The target was phosphohistidine phosphatase from Cytophagia.

Target sequence: MKSNKTGNKKLYIVRHAKSSWGNAHLSDFERPLNHRGENDAPDMGQRLAMKGVKPSLIISSPANRALTTAKVISAKIGYPVSDIMEEERLYHASTRTIKTLLSRVADEHDTVMIFGHNPGLTYLINEISNFDLDNLPTCAVCGIEFEMESWKDIQTTRGHQFYYDYPKSKKD

Starting minibinder sequence: QERPSDSEPFDDEMARVPELRSAVDAALRIPDLGLAFAALAELDLSQVSPRYRRTLRRTLLSEHDLE

This is the structural model for those sequences.
Amino acid sequence: MKSNKTGNKKLYIVRHAKSSWGNAHLSDFERPLNHRGENDAPDMGQRLAMKGVKPSLIISSPANRALTTAKVISAKIGYPVSDIMEEERLYHASTRTIKTLLSRVADEHDTVMIFGHNPGLTYLINEISNFDLDNLPTCAVCGIEFEMESWKDIQTTRGHQFYYDYPKSKKD
Amino acid sequence: QERPSDSEPFDDEMARVPELRSAVDAALRIPDLGLAFAALAELDLSQVSPRYRRTLRRTLLSEHDLE
Repeated sequence: MKSNKTGNKKLYIVRHAKSSWGNAHLSDFERPLNHRGENDAPDMGQRLAMKGVKPSLIISSPANRALTTAKVISAKIGYPVSDIMEEERLYHASTRTIKTLLSRVADEHDTVMIFGHNPGLTYLINEISNFDLDNLPTCAVCGIEFEMESWKDIQTTRGHQFYYDYPKSKKD
Repeated sequence: QERPSDSEPFDDEMARVPELRSAVDAALRIPDLGLAFAALAELDLSQVSPRYRRTLRRTLLSEHDLE
């Protein structure tokens, strides 16, 4: 057991907010948030801000719905929107692709937030953590903490879920 | 298809049927919920776990404001 210092990495996993199917001329890549998503994203961003969540790196799928969610949440938590890293490999990514991407993150980043799509994000959470979900809701945020000093170790380290929230959690 | 075909499956279960992943991804992008479910129903998902199939259904429902 470590006695005095630990390497800890935190990963926040965010599914994009609700999006519109209402314009048949738009591709899946281009679909914007719908009205519910436009309300949910700032609400979730505010909840994260109140918890003091401060990632040093935000990576988003470039799909309109994911990137818009990322921009809204980033603004609420004080992360510069211009610093969001757009990563095409997060667009409908497999768990293997996401883990490979994360394994290459510079180790100076202790807290990373990613924005992407289901079902891949749900499977990712189940693969890399003690948490067990059938479905990550839209605009849900799952925080996983790893006892590891390098992001390279995400391929072999199982994390512990320390945060989970989603828009409808406050309905009751 | 606008993205290069990333033939990597969502997880190890999809690795058994690589062409199935592409078909699942296409179904998830169908705007009409009924047609999306119909497209999934045409796929042979017998080689993937009930858990994966439940996640697919819930993904579609939550994309359409039903969960």

All structures and binding effects described here came from computation, not from measurement.

The first candidate carried Leu66Glu, and the predicted call was enhanced binding. In the binder's C-terminal loop, neither leucine nor glutamate kept a steady contact with the target. Nearby, however, binder Glu63 gained packing against target Trp21 and a salt bridge to target Arg65, and binder Glu67 gained a backbone hydrogen bond to target Arg36. A polar residue may have helped indirectly by changing how the tail settled. This candidate became the template, the design on which further replacements were made and judged.

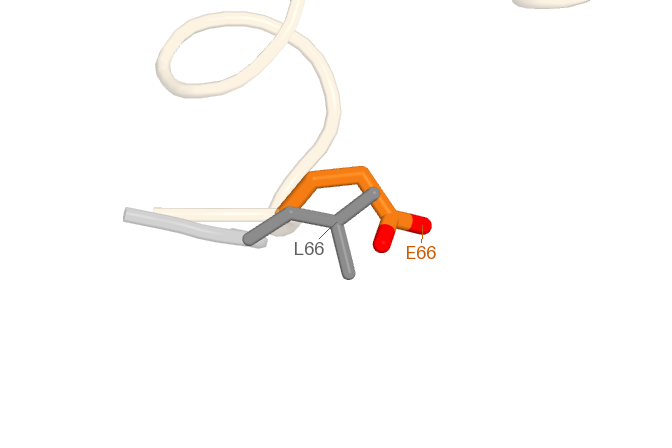
Leu66Glu, with the old side chain in gray and the new in orange; target residues, blue in other close-ups, are too distant to be drawn. The close-ups each come from a single predicted structure, whose polar contacts are dashed; only those that persist from model to model count as bonds in the text.

Were the binder to take on Thr55Arg, the predicted result would be a large loss of binding. In the binder's fourth helix, threonine rested against target Thr122 and Tyr123 and hydrogen-bonded to the backbone of target Asp134. With arginine, the binder could not be placed reliably on the target, suggesting that this snug site had no room for a long side chain. Threonine stayed.

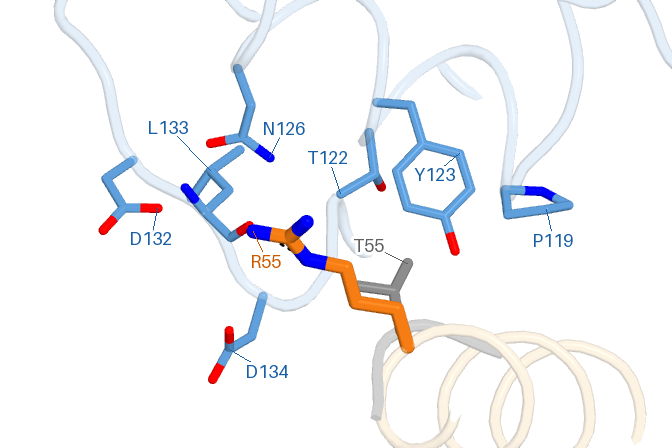
Thr55Arg, with target Pro119, Thr122, Tyr123 and Asp134.

Arg51Ile had essentially no effect on predicted binding. Arginine, also in the fourth helix, formed salt bridges with target Asp132 and Asp134 and a hydrogen bond to the backbone of target Leu133. Isoleucine merely packed against Asp134, but binder Arg58 picked up a salt bridge to that aspartate, and binder Asp11 a hydrogen bond to the backbone of target Thr95. These gains may have offset the losses. The template was unchanged.

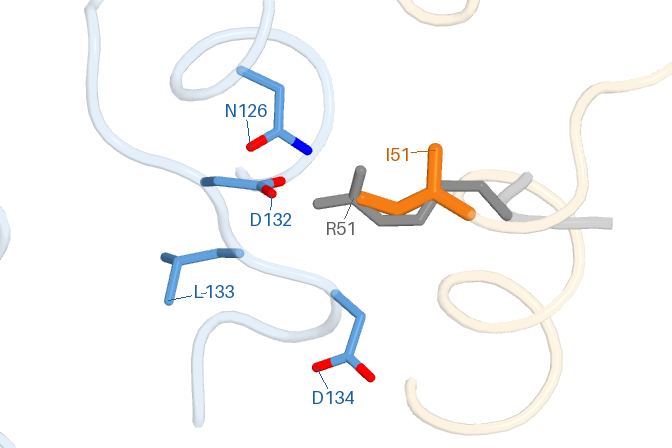
Arg51Ile, with target Asp132, Leu133 and Asp134.

Once Gln47Asp was in the sequence, computed affinity was lower. Neither residue at this binder loop position touched the target consistently, so the contacts did not explain the decline. The replacement was dropped.

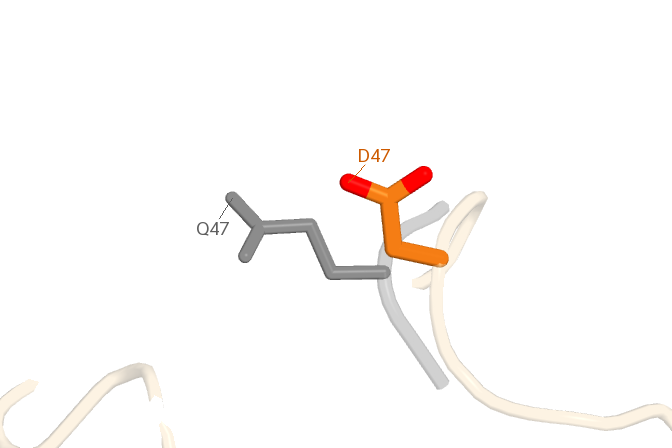
Gln47Asp, with no target residue near enough to be drawn.

Next came Leu56Tyr, for which the prediction was reduced binding. Leucine in the fourth helix lay against target Pro119, and tyrosine reached target Tyr123 as well. Binder Asp11 gained a hydrogen bond to the backbone of target Thr95, but binder Glu63 lost its packing with target Trp21 and its salt bridge to target Arg65. The larger ring may have nudged the helix, adding local contact at a cost farther along. The template kept leucine.

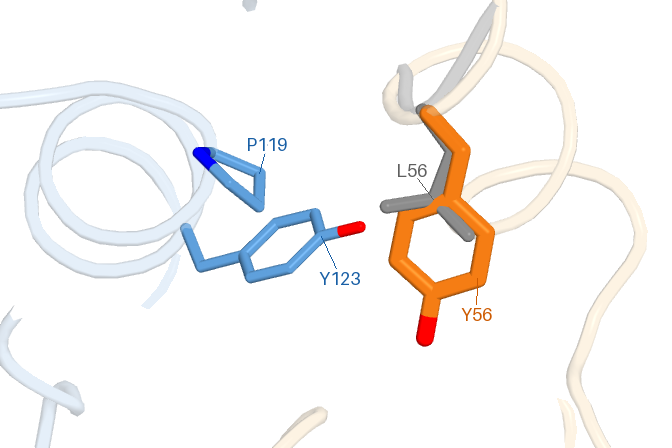
Leu56Tyr, with target Pro119 and Tyr123.

When the binder took on Thr55Trp, the modelled result was a loss of binding. Tryptophan lay against target Ala93, Ser94, Pro119 and Tyr123, but the binder sat differently, without threonine's packing against target Thr122 or its hydrogen bond to the target Asp134 backbone. Together with the arginine result, this suggested that the site preferred a small hydrogen-bonding residue to a bulky one, whether charged or aromatic. Threonine again stayed.

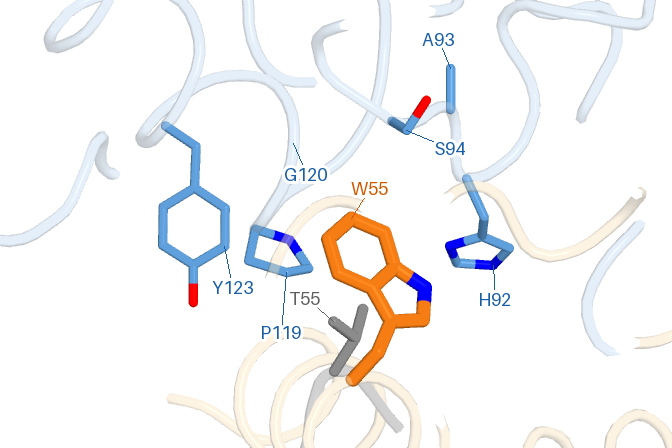
Thr55Trp, with the old binder laid onto the new pose, beside target Ala93, Ser94, Pro119 and Tyr123.

Arg29Asn was predicted to weaken binding. From the binder's second helix, arginine touched target Asp28 and Tyr91, whereas asparagine reached only Asp28. Binder Glu67 also lost its backbone hydrogen bond to target Arg36. Arginine's length, and perhaps its positive charge near an aspartate, seemed to suit this patch, and it was retained.

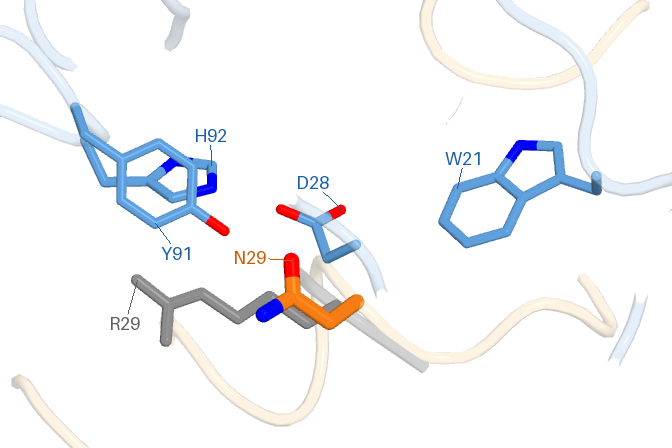
Arg29Asn, with target Trp21, Asp28, Tyr91 and His92.

With Leu43Val in the sequence, expected affinity was higher. This binder loop position had no lasting target contact before or after. Elsewhere, binder Asp11 gained a hydrogen bond to the backbone of target Arg96, and binder Leu28 came to rest against target His92. Meanwhile, binder Arg21 lost its packing with target Ser94, and binder Glu63 its packing and backbone hydrogen bond with target Trp21. The smaller, branched valine may have adjusted how the helices sat, though this mixed exchange offered no clear cause. The candidate became the template, carrying both Glu66 and Val43.

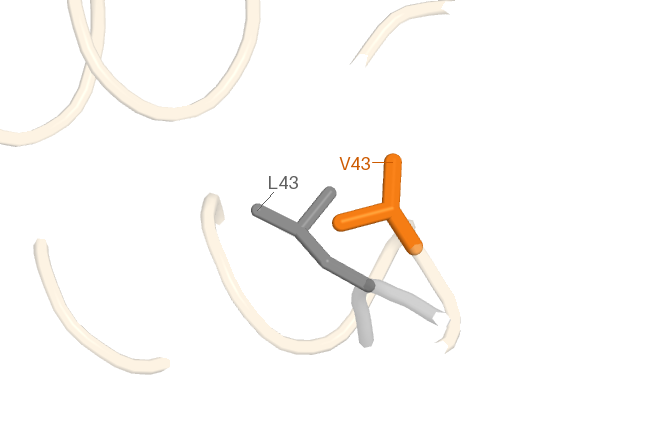
Leu43Val, with no target residue within drawing distance.

For Ser7Tyr, the predicted call was no real change in binding. Serine, in the binder's N-terminal loop, only grazed target Tyr123, while tyrosine packed against target Asn126 and hydrogen-bonded to it. Holding a loop in place and displacing water can cost as much as a new contact returns, which may have happened here. The replacement was not carried forward.

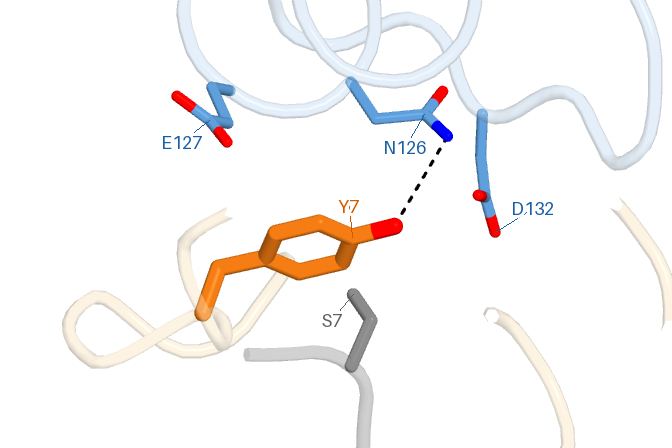
Ser7Tyr, with the old binder overlaid on the new pose, near target Asn126, Glu127 and Asp132.

Were the binder to adopt Tyr52Phe, the computed result would be an improvement in binding. Both residues, in the fourth helix, packed against target Tyr123 and made a backbone hydrogen bond to it, so the binder's hydroxyl was not needed for either contact. Removing it may have lowered the cost of shielding the ring from water. The contacts alone did not explain the gain, and binder Asp65 even lost its salt bridge to target Lys18. Phe52 joined Val43 and Glu66 in the template.

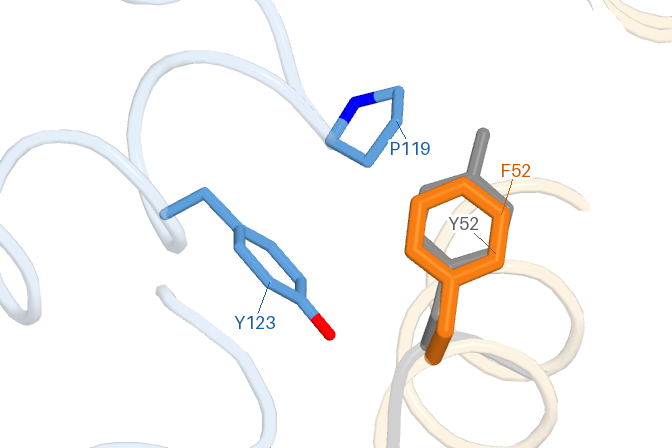
Tyr52Phe, with target Pro119 and Tyr123.

Phe10Arg sharply weakened predicted binding. Phenylalanine, in the binder's first helix, nestled among target Ser94, Thr95, Pro119, Gly120 and Tyr123, with a backbone hydrogen bond to target Glu127. Arginine only brushed target Lys99, and neighbouring binder Asp11 lost its hydrogen bonds to target Ser94, Thr95 and the Arg96 backbone. The flat, nonpolar ring apparently anchored this region in a way that a flexible, charged chain could not. The template kept phenylalanine.

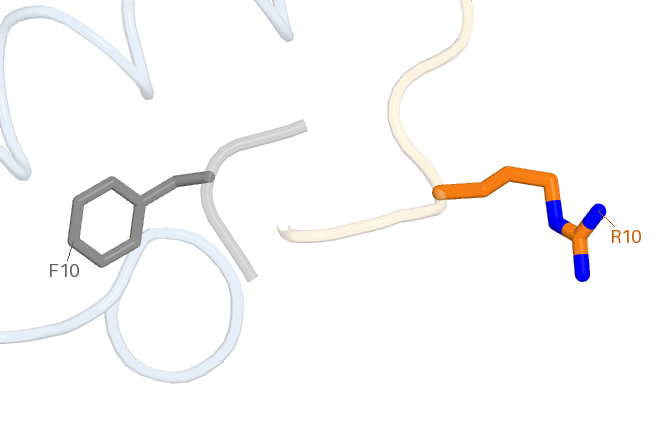
Phe10Arg, with the old binder laid onto the new pose and no target residue close enough to show.

Once Asp11Tyr was in place, modelled affinity was far lower. Aspartate in the first helix had hydrogen-bonded to target Ser94, Thr95 and the Arg96 backbone, and packed against Arg96. Tyrosine found no stable contact, and binder Phe10 lost its packing with Ser94 and Thr95 and its backbone hydrogen bond to target Glu127. A new hydrogen bond from binder Thr59 to target Asn118 did not compensate. Binder positions 10 and 11 thus appeared to support each other, and aspartate stayed.

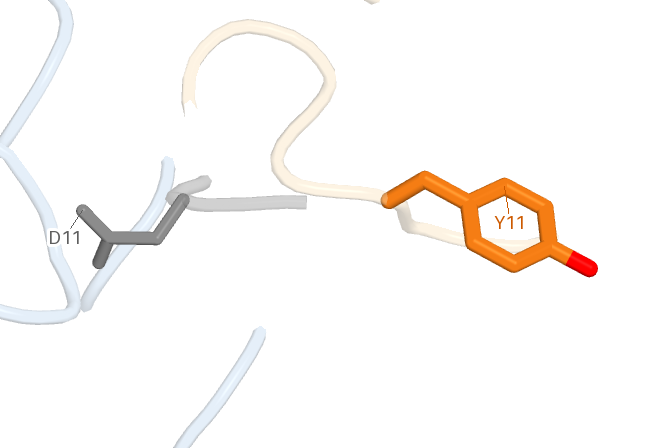
Asp11Tyr, with the old binder overlaid on the new pose and no target residue near enough to appear.

Ser62Asp was examined next, and the prediction was that it did little to binding. Serine, in the fourth helix, hydrogen-bonded to target Arg15. Aspartate instead packed against Arg15 and formed a salt bridge with it, kept the backbone hydrogen bond to target Lys18, and added a hydrogen bond to target Asn135. Binder His64 also gained a hydrogen bond to target Trp21. The cost of stripping water from a carboxylate may have cancelled these gains. The template kept serine.

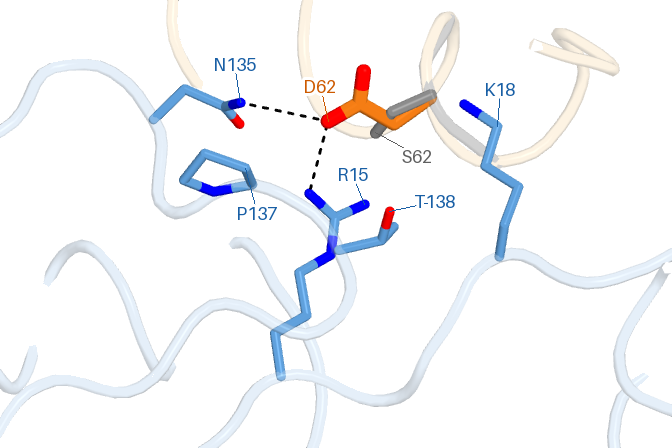
Ser62Asp, with target Arg15, Lys18 and Asn135.

When the binder took on Glu66Gln, the expected result was about the same binding. Glutamate in the tail now skimmed target Ser19, Ser20 and Trp21, and glutamine made similarly faint contact with target Lys18. Binder Arg3 and Arg51 gained packing with target Asp132 and Asp134, respectively, and binder Glu67 a backbone hydrogen bond to Lys18, without net benefit. Polarity rather than negative charge may therefore have explained the earlier advantage over leucine. Glutamate remained.

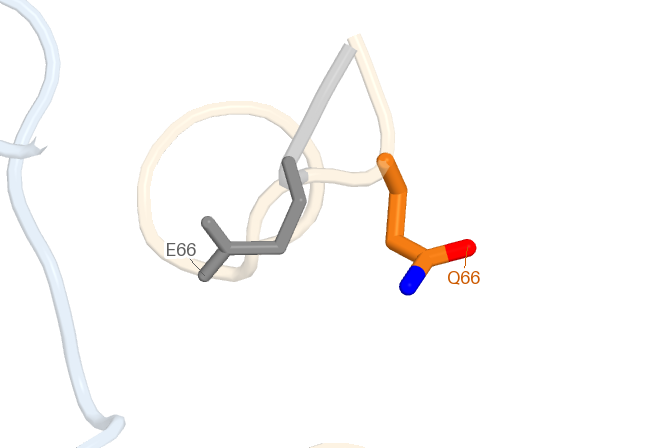
Glu66Gln, with the old binder laid onto the new pose and no target residue in drawing range.

Thr59Leu was predicted to weaken binding severely. Threonine sat against target Asn118, one helical turn beyond binder Thr55. With leucine, no dependable bound arrangement emerged, so there were no new contacts to interpret. A larger, wholly nonpolar side chain probably fitted poorly against this polar spot. The replacement was discarded.

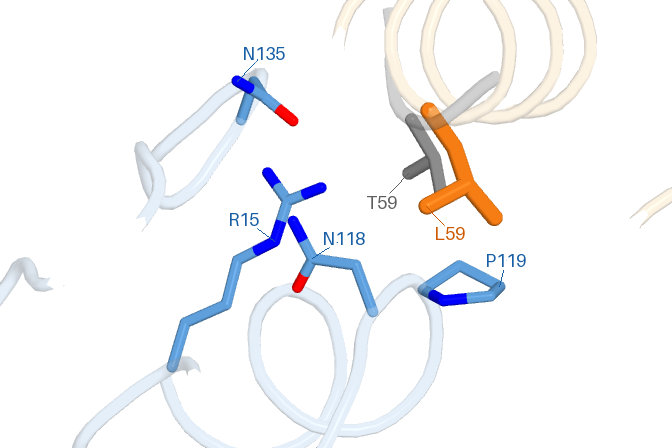
Thr59Leu, with target Arg15, Asn118, Pro119 and Asn135.

Once Pro31Tyr was in the sequence, predicted affinity was essentially unchanged. Both residues leaned on target Trp21 from a binder loop, suggesting that either ring could supply the contact. Binder Glu67 gained a backbone hydrogen bond to target Lys168, with no evident benefit. The template kept proline.

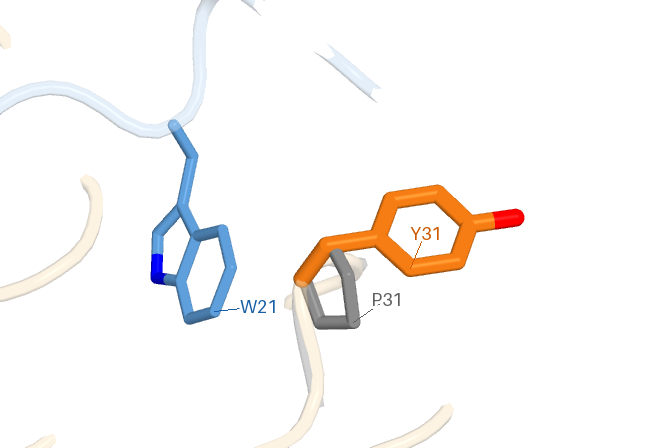
Pro31Tyr, with target Trp21.

The best design overall combined Leu43Val, Tyr52Phe and Leu66Glu. It was predicted to bind far better than the starting minibinder, and its interface was modelled with confidence.

Final sequence: QERPSDSEPFDDEMARVPELRSAVDAALRIPDLGLAFAALAEVDLSQVSPRFRRTLRRTLLSEHDEE

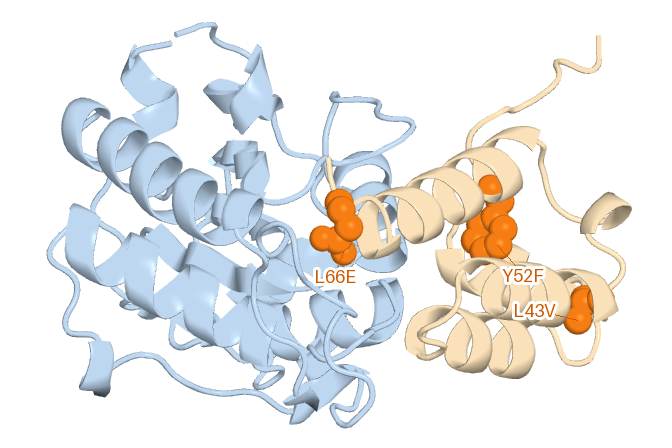
The final complex, with the target in pale blue, the binder in pale orange, and binder side chains Val43, Phe52 and Glu66 as orange spheres.

Against this target, the predictions favored an aromatic ring at binder position 10, set against target Pro119, Gly120 and Tyr123, beside a short hydrogen-bond acceptor, binder Asp11, facing target Ser94 through Arg96. They also favored small, polar threonines at binder positions 55 and 59, where the fourth helix met target Thr122, Tyr123 and Asn118. The largest predicted losses came from replacing these binder residues.

Around that core, the models preferred binder Phe52 against target Tyr123, leucine over tyrosine at binder position 56, and the long binder Arg29 near target Asp28. Complementary charges lined the interface: binder Glu63 faced target Arg15, Arg31 and Arg65, while binder Arg51 and Arg54 faced the acidic patch of target Asp132 and Asp134, although Arg51 was replaceable. Away from close contact, the binder fared better with valine at 43, a polar residue at 66 and glutamine rather than aspartate at 47. The predictions argued against arginine at 10, against added bulk at 11, 55, 56 or 59, and against assuming that extra contacts alone would make a better design.